User: The target is the Tir chaperone protein (CesT) from an unclassified Variovorax.

Target sequence: MNQEHFKEICEATAFALGHEPLLDDGRYSFSIDNVEVVLAFDATHDPDSIACYIDLGVVSPDDKARVCEQLLELNLKEHSAYGGGYAFDIGMSRAIFCTHLLDADVLDGEYIADALRTHVENTEAARRMVADPLDCEASPLEEGGDLFMAAMA

Starting minibinder: SRTKAEKILRLARRVFLLTRAQQRQIDELGEALRGFPEEEAEEIAGAFFRMTRDDPEEAFEFARAVARQ

Modelled complex:
């Protein structure tokens, strides 16, 4: 896959999502249910995948330690389920979900759009935790955690 | 080298929250699809992917029905 093919994929994905393509210097952003999603491509170092970043929101300094601890716990519970991980962007003070879309060059925009919608849905609990970190006990990931613990047995 | 059907199922396996049993059912579906013409296998894998997003129970019933053939 090259930069022109990445552009075509992102334009097809935007069309499937009902958006106009938003071009931003080698990156494409989408708004899905008011959640920012960014697709990026590095033809030199990773020509077979598209990086995908899903916004979880700004983390206040007072909540940073608690939020980062919870993101690490989510990574432990889900590390093999999605092919991605939760992260903290120091420069922007934002929590994000990072994943890769493998084999994206043979998939059409509908599959990619559906994958992005699914990632937005699956990260909603993490997004709520970032917005209100004192209410972390209501995480939907407790069901996923049970499956992970069973896999470890 | 994976076929497009195999790549679609690999995407489903990585995107959805699945039990170990469901992951094995995707693998079984992928094996069964090797007996189909490539274009038909792509259609079946695509239908499975879209169903899984909307109704996982129905999707895995469909996958099992395909695997029986």
């Amino acid at each position: 896959m090259n930069q022109e093919h990445f552009k075509e994929i992102c334009e097809a994905t935007a069309f499937a999502l009902g958006h106009e393509p938003l071009l931003d210097d080698g990156r494409y952003s989408f708004s899905i249910d008011n959640v920012e999603v960014v697709l990026a491509f590095d033809a030199t170092h990773d020509p077979d995948s598209i990086a995908c970043y899903i916004d979880l929101g700004v983390v206040s300094p007072d909540d940073k330690a608690r939020v980062c601890e919870q993101l690490l716990e989510l990574n432990l519970k889900e590390h093999s389920a999605y092919g991605g991980g939760y992260a903290f962007d120091i420069g922007m003070s934002r929590a994000i979900f990072c994943t890769h879309l493998l084999d994206a060059d043979v998939l059409d925009g509908e599959y990619i759009a559906d994958a992005l919608r699914t990632h937005v849905e699956n990260t909603e609990a993490a997004r709520r935790m970032v917005a209100d970190p004192l209410d972390c006990e209501a995480s939907p990931l407790e069901e996923g955690g049970d499956l992970f613990m069973a896999a470890m047995a | 080298s994976r076929t497009k059907a195999e790549k679609i199922l690999r995407l489903a396996r990585r995107v959805f929250l699945l039990t170990r049993a469901q992951q094995r059912q995707i693998d079984e579906l992928g094996e069964a699809l090797r007996g189909f013409p490539e274009e038909e296998a792509e259609e079946i894998a695509g239908a499975f992917f879209r169903m899984t997003r909307d109704d996982p129970e129905e999707a895995f019933e469909f996958a099992r029905a395909v695997a029986r053939q």

Reply: Every structure and effect on binding here is a computational judgment from a model of the interface, not a measurement.

User: What happens with V15Y and F16T? The binder's Val15 packs on the target's Ala115 and Thr118, and its backbone hydrogen-bonds to Asn122. Phe16 also rests on Thr118.

Reply: Predicted affinity falls, so the starting design remains the incumbent. The mutant has no reliable modelled position. Tyrosine may crowd the valine's site, or threonine may cover too little of Thr118.

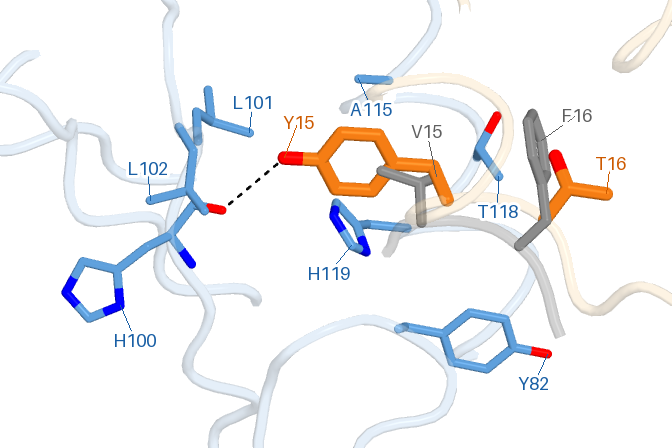
V15Y and F16T near target Tyr82, Ala115 and Thr118, with old side chains gray, new ones orange and target residues blue. Only one of the repeated predictions is pictured each time, with dashes for its possible hydrogen bonds; a bond that most other predictions lack is treated as absent in the text.

User: What about R13K, L17R, E40R and D54Q? Only Leu17 has a steady contact, with target Tyr82.

Reply: The set is predicted to be beneficial and becomes the incumbent. Arg17 forms a salt bridge with target Glu78, packs on Asn122 and hydrogen-bonds to its backbone. A long, positive side chain plausibly suits this polar spot, although the other mutations, still without steady contacts, may contribute.

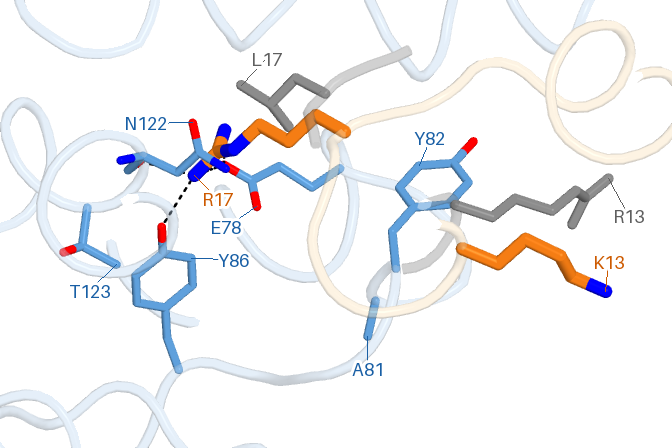
L17R and R13K, with target Glu78, Tyr82 and Asn122.

User: And I8S? Ile8, in the binder's first helix, packs on target Tyr111.

Reply: Predicted affinity falls sharply, and Ile8 stays. The model cannot place this mutant confidently. Small, polar serine probably fails to supply the hydrophobic surface that the aromatic ring packs against.

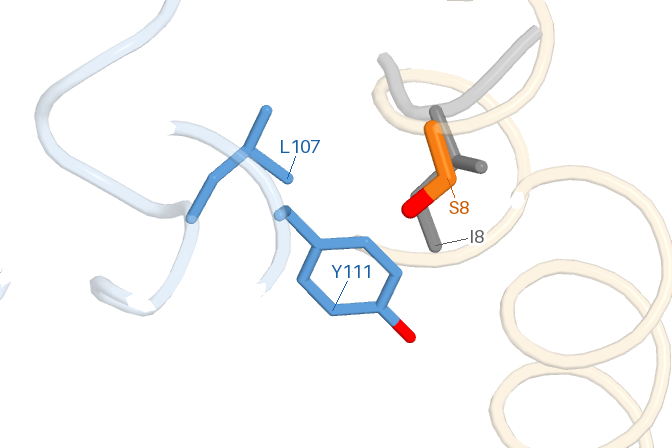
I8S beside target Leu107 and Tyr111.

User: How does R2Y fare? Arg2, in the binder's opening loop, only grazes target Asp103.

Reply: It is predicted to be neutral, leaving the incumbent unchanged. Tyr2 finds no steady partner, and the arginine seems to have offered little to lose in this design.

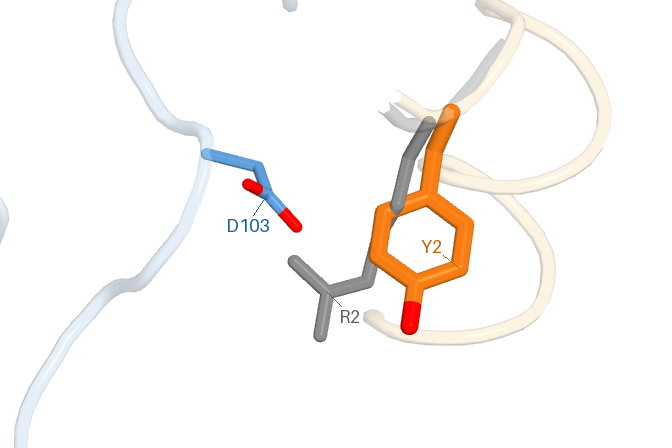
R2Y near target Asp103.

User: Consider K4N, R14V, Q23L and G46Q. Arg14 packs on target Gly83 and Leu102 and hydrogen-bonds to the His100 backbone. Lys4 brushes Val106, Gly46 brushes Tyr111, and Gln23 has no steady contact.

Reply: The combination is predicted to be strongly deleterious and is dropped. No dependable binding mode emerges. Valine lacks arginine's reach and hydrogen-bonding side chain, which makes R14V a suspect, though it isn't isolated.

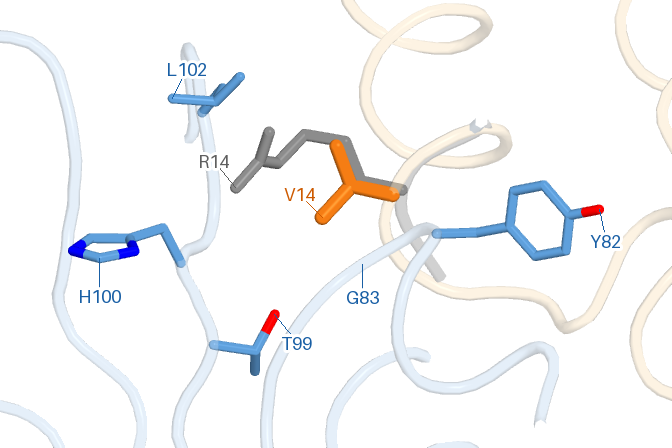
R14V with target Gly83, His100 and Leu102.

User: What of F36Y and D55N? Both lie in binder loops without steady target contacts.

Reply: Predicted affinity rises, and this mutant takes over as the incumbent. Neither new residue engages the target, so the contacts don't explain the gain.

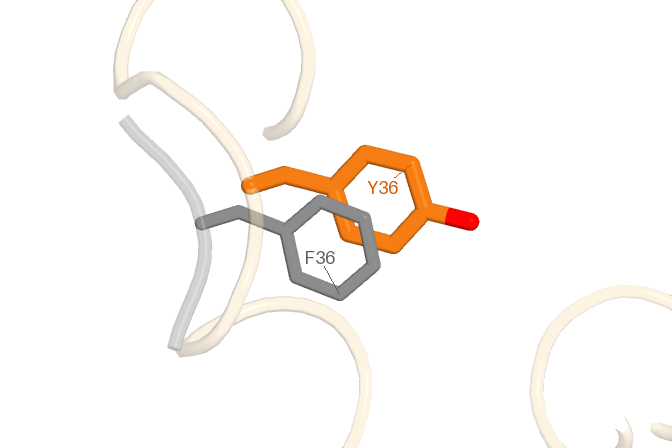
F36Y, with no target residue close enough to draw.

User: And K7A? Lys7, in the first helix, packs on target Asp103 and Val106.

Reply: It is predicted to be strongly beneficial and is carried forward. Ala7 keeps those contacts and adds Leu107. Elsewhere, the binder's Arg2 and Arg53 gain salt bridges with target Asp103 and Asp114 respectively, and Lys4 packs on Tyr111, while Arg53 stops packing on Arg117. A small nonpolar side chain probably lets the helix settle more snugly against this partly hydrophobic loop.

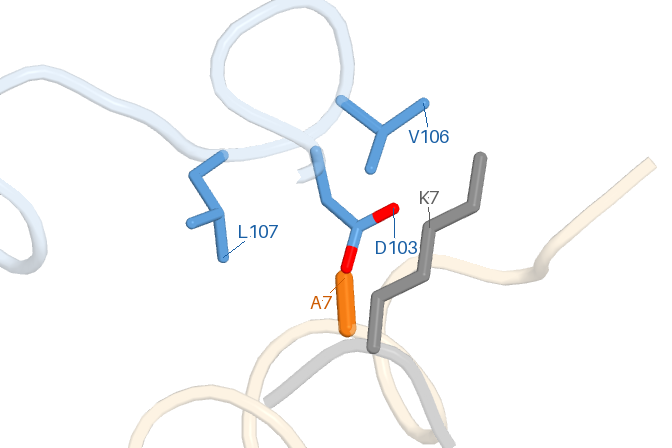
K7A against target Asp103, Val106 and Leu107.

User: Take A7Y, R10L, R14I and R53K. Ala7 sits against that loop, Arg10 pairs with target Asp103 and packs on Leu102, and Arg14 contacts His100 and Leu102. Arg53, in the third helix, forms salt bridges with Asp114 and Glu121 and hydrogen-bonds to Thr118.

Reply: Predicted affinity drops steeply, so the incumbent holds. The mutant's placement is uncertain. Tyrosine may not fit at position 7, and leucine and isoleucine cannot make the arginines' polar bonds, but the blame can't be apportioned.

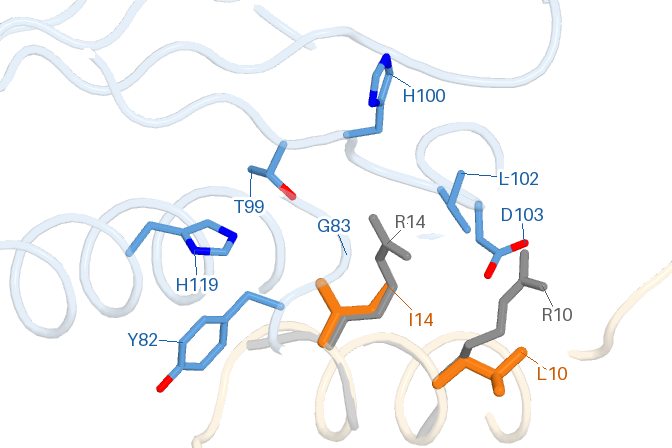
R14I and R10L laid onto the earlier design's pose, near target His100, Leu102 and Asp103.

User: What about R2L, R14N, F16Y and R17P? On the target, Arg2 pairs with Asp103, Arg14 holds His100 and Leu102, Phe16 covers Thr118, and Arg17 engages Glu78 and Asn122.

Reply: This set is predicted to be deleterious and isn't kept. Tyr16 still packs on Thr118, but Leu2 and Asn14 make only glancing contacts, and Pro17 rests on target Tyr82. Losing the arginines' salt bridges and hydrogen bonds is the likely cost.

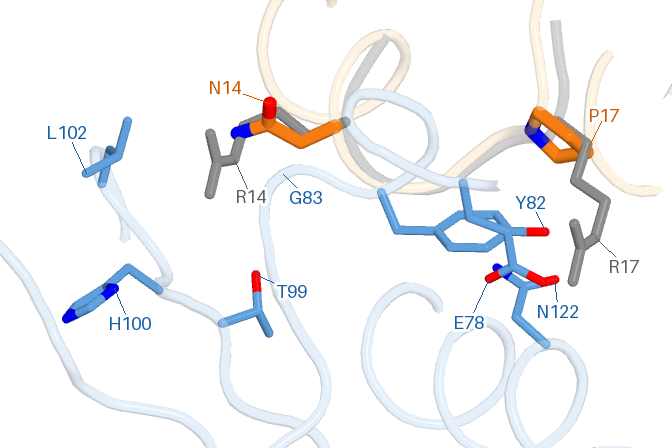
R14N and R17P with target Glu78, Tyr82, His100 and Asn122.

User: And R68A? Arg68, in the binder's fourth helix, has no steady target contact.

Reply: Predicted affinity is essentially unchanged, and the incumbent stays. Ala68 makes no steady contact either, consistent with a position away from the interface.

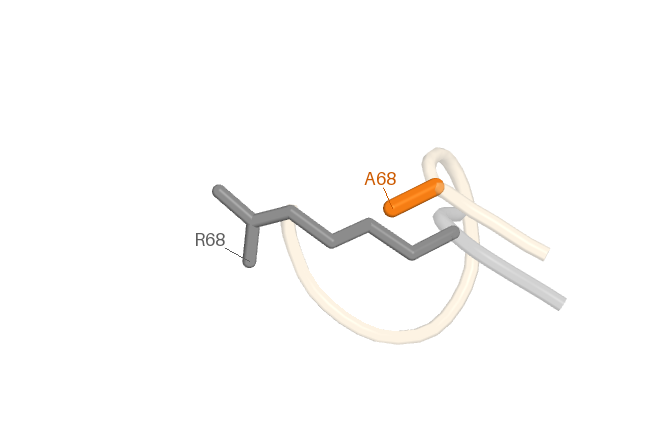
R68A, with no target residue within drawing range.

User: How about R2K, A7D, R10K and R17N? Arg2 and Arg10 pair with target Asp103, Ala7 packs on Asp103, Val106 and Leu107, and Arg17 engages Glu78 and Asn122.

Reply: Together they are predicted to be severely deleterious and are discarded. The model settles on no trustworthy arrangement. Asp7 would put negative charge beside Asp103 and hydrophobic residues, and Asn17 cannot form a salt bridge. Either could contribute.

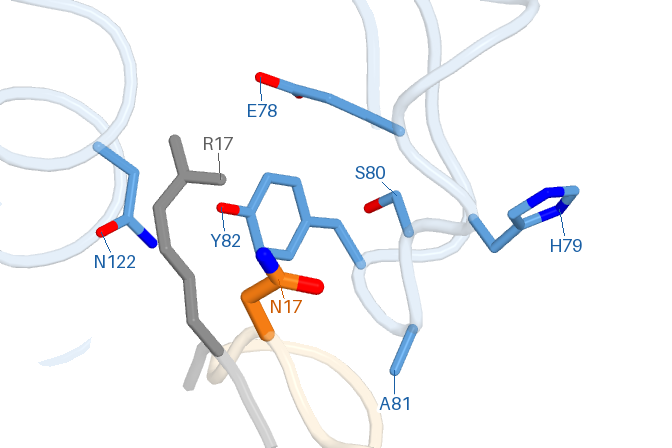
R17N near target Glu78, Tyr82 and Asn122.

User: What does F16M do? Phe16, in the loop after the first helix, packs on target Thr118.

Reply: Predicted affinity falls, so Phe16 is retained. Met16 loses Thr118 and merely skims target Tyr82, while the binder's Arg17 loses its hydrogen bond to Asn122. The rigid ring may both cover Thr118 and steady the loop.

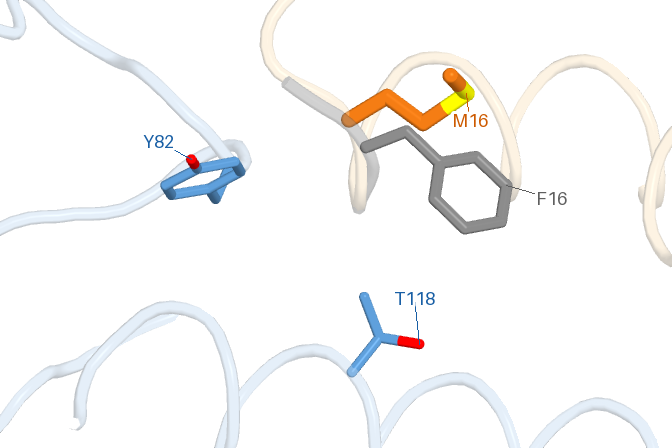
F16M with target Tyr82 and Thr118.

User: Consider R14H, V15Q, G46F and R53T. On the target, Arg14 contacts His100 and Leu102, and Val15 contacts Ala115, Thr118, His119 and Asn122. Gly46 grazes Tyr111, and Arg53 bonds with Asp114, Thr118 and Glu121.

Reply: A large fall in predicted affinity leaves the incumbent in place. With no confident model of this complex, the causes are speculative: polar glutamine in a packing site, a ring crowding the glycine's space, or the lost arginine bonds.

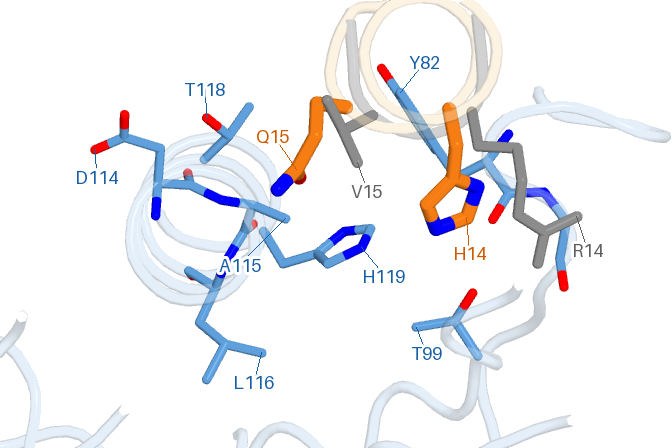
V15Q and R14H laid onto the earlier design's pose, near target Gly83, Ala115, Thr118 and His119.

User: And R2Y, F16L, R17Q and R53K? Arg2 pairs with target Asp103, Phe16 packs on Thr118, Arg17 engages Glu78 and Asn122, and Arg53 bonds with Asp114, Thr118 and Glu121.

Reply: The mutant is predicted to be highly deleterious and is set aside. Tyr2 and Leu16 make only faint contacts, and Gln17 shifts to target Tyr82, packing and hydrogen-bonding there. Lys53 stays positive yet keeps only the hydrogen bond to Thr118. The salt bridges lost across these positions probably add up.

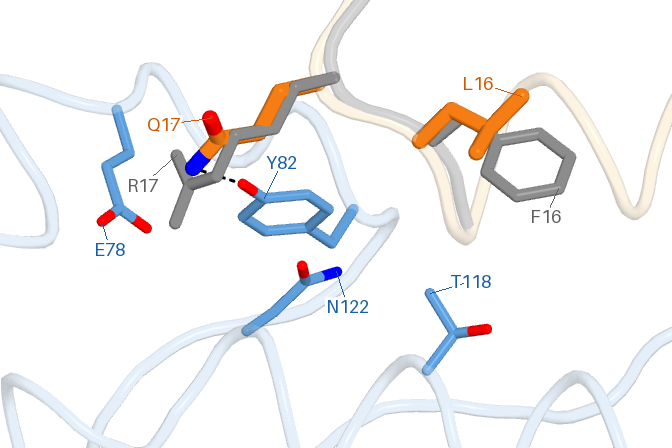
R17Q and F16L with target Glu78, Tyr82, Thr118 and Asn122.

User: What about R2K, K4F, R10L and V15L? Arg2 and Arg10 pair with target Asp103, and Arg10 also packs on Leu102. Lys4 pairs with Asp108 and packs on Tyr111, while Val15 contacts Ala115, Thr118, His119 and Asn122.

Reply: Predicted affinity falls a long way, and the incumbent stands. Lys2 and Leu15 preserve their predecessors' contacts. Phe4 packs on target Val106, Leu107 and Tyr111 but gives up Asp108, and Leu10 only brushes Asp103. The binder's Leu11 also loses Leu107, and Arg17 its hydrogen bond to Asn122. The added hydrophobic surface apparently fails to offset these losses.

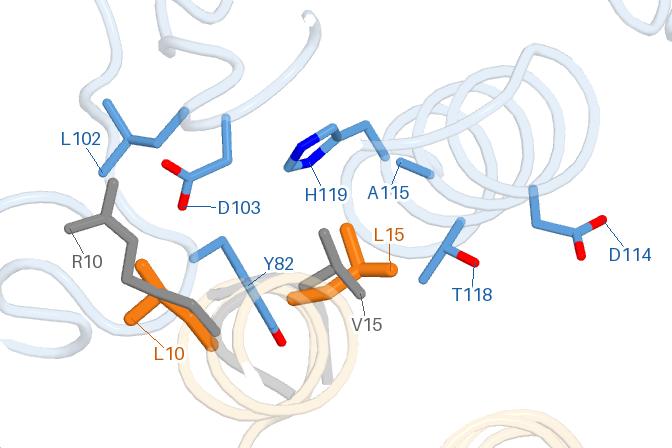
V15L and R10L with target Leu102, Asp103, Ala115 and Thr118.

User: How does R14H fare alone? Arg14 packs on target Leu102 and hydrogen-bonds to the His100 backbone.

Reply: It is predicted to be deleterious, so Arg14 remains. His14 keeps the packing but loses the hydrogen bond, probably because it is too short to reach.

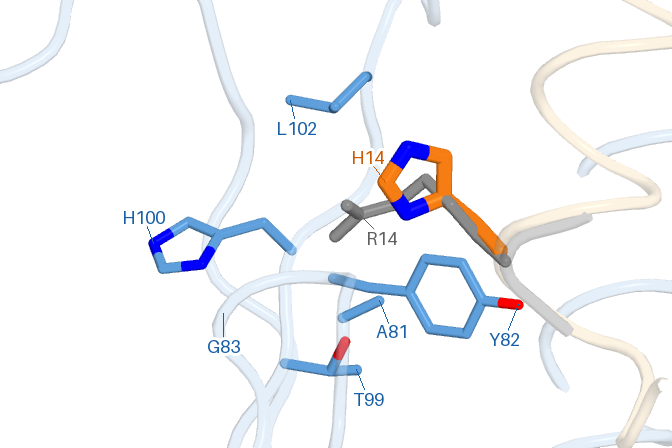
R14H beside target Gly83, His100 and Leu102.

User: And R53Y? Arg53 pairs with target Asp114 and Glu121 and hydrogen-bonds to Thr118, though it lies near the like-charged Arg117.

Reply: Predicted affinity falls, and the incumbent is kept. Tyr53 makes only a hydrogen bond to Glu121, and the binder's Arg17 loses its bond to Asn122. The salt bridges seem to outweigh any repulsion from Arg117.

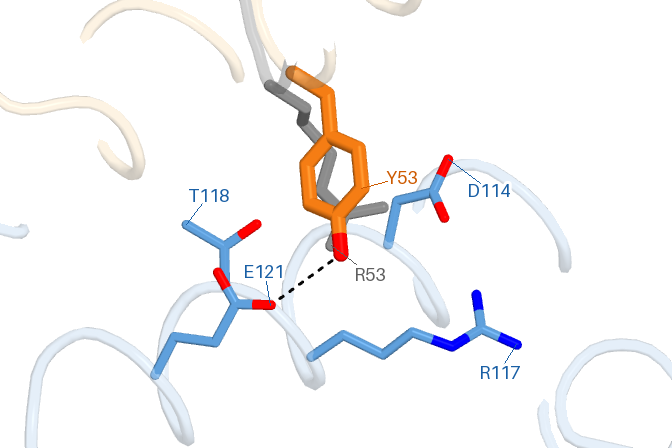
R53Y among target Asp114, Arg117, Thr118 and Glu121.

User: Which design is best overall?

Reply: The one carrying K7A, R13K, L17R, F36Y, E40R, D54Q and D55N. Its predicted affinity is far above the starting design's, and its interface is confidently modelled.

Final sequence: SRTKAEAILRLAKRVFRLTRAQQRQIDELGEALRGYPEERAEEIAGAFFRMTRQNPEEAFEFARAVARQ

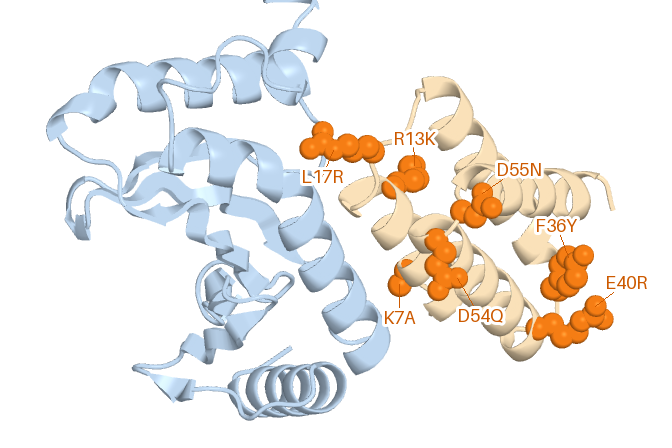
The final complex, with the target pale blue, the binder pale orange and side chains that differ from the start as orange spheres.

User: What does this target want from a binder?

Reply: The predictions favor a nonpolar face ringed by positive side chains. On the binder, that means small alanine at position 7 against target Val106 and Leu107, hydrophobic Ile8 against Tyr111, and an aromatic ring at 16 over Thr118. Leu11, Val15 and Phe49 complete the modelled packing along the target's helix, although none is tested alone.

Around that face, the predictions favor arginine at 14 to reach the His100 backbone, and at 53 to pair with Asp114 and Glu121. Arg17 at target Glu78, Arg10 and Arg2 at Asp103, and Lys4 at Asp108 fit the same pattern, but their support comes from contacts and combined mutations.

The predictions argue against a small polar residue at 8, methionine at 16, and giving up the arginines' reach or charge at 14 and 53. Bulk or charge at 7 also looks unfavorable, with lysine the only such case isolated.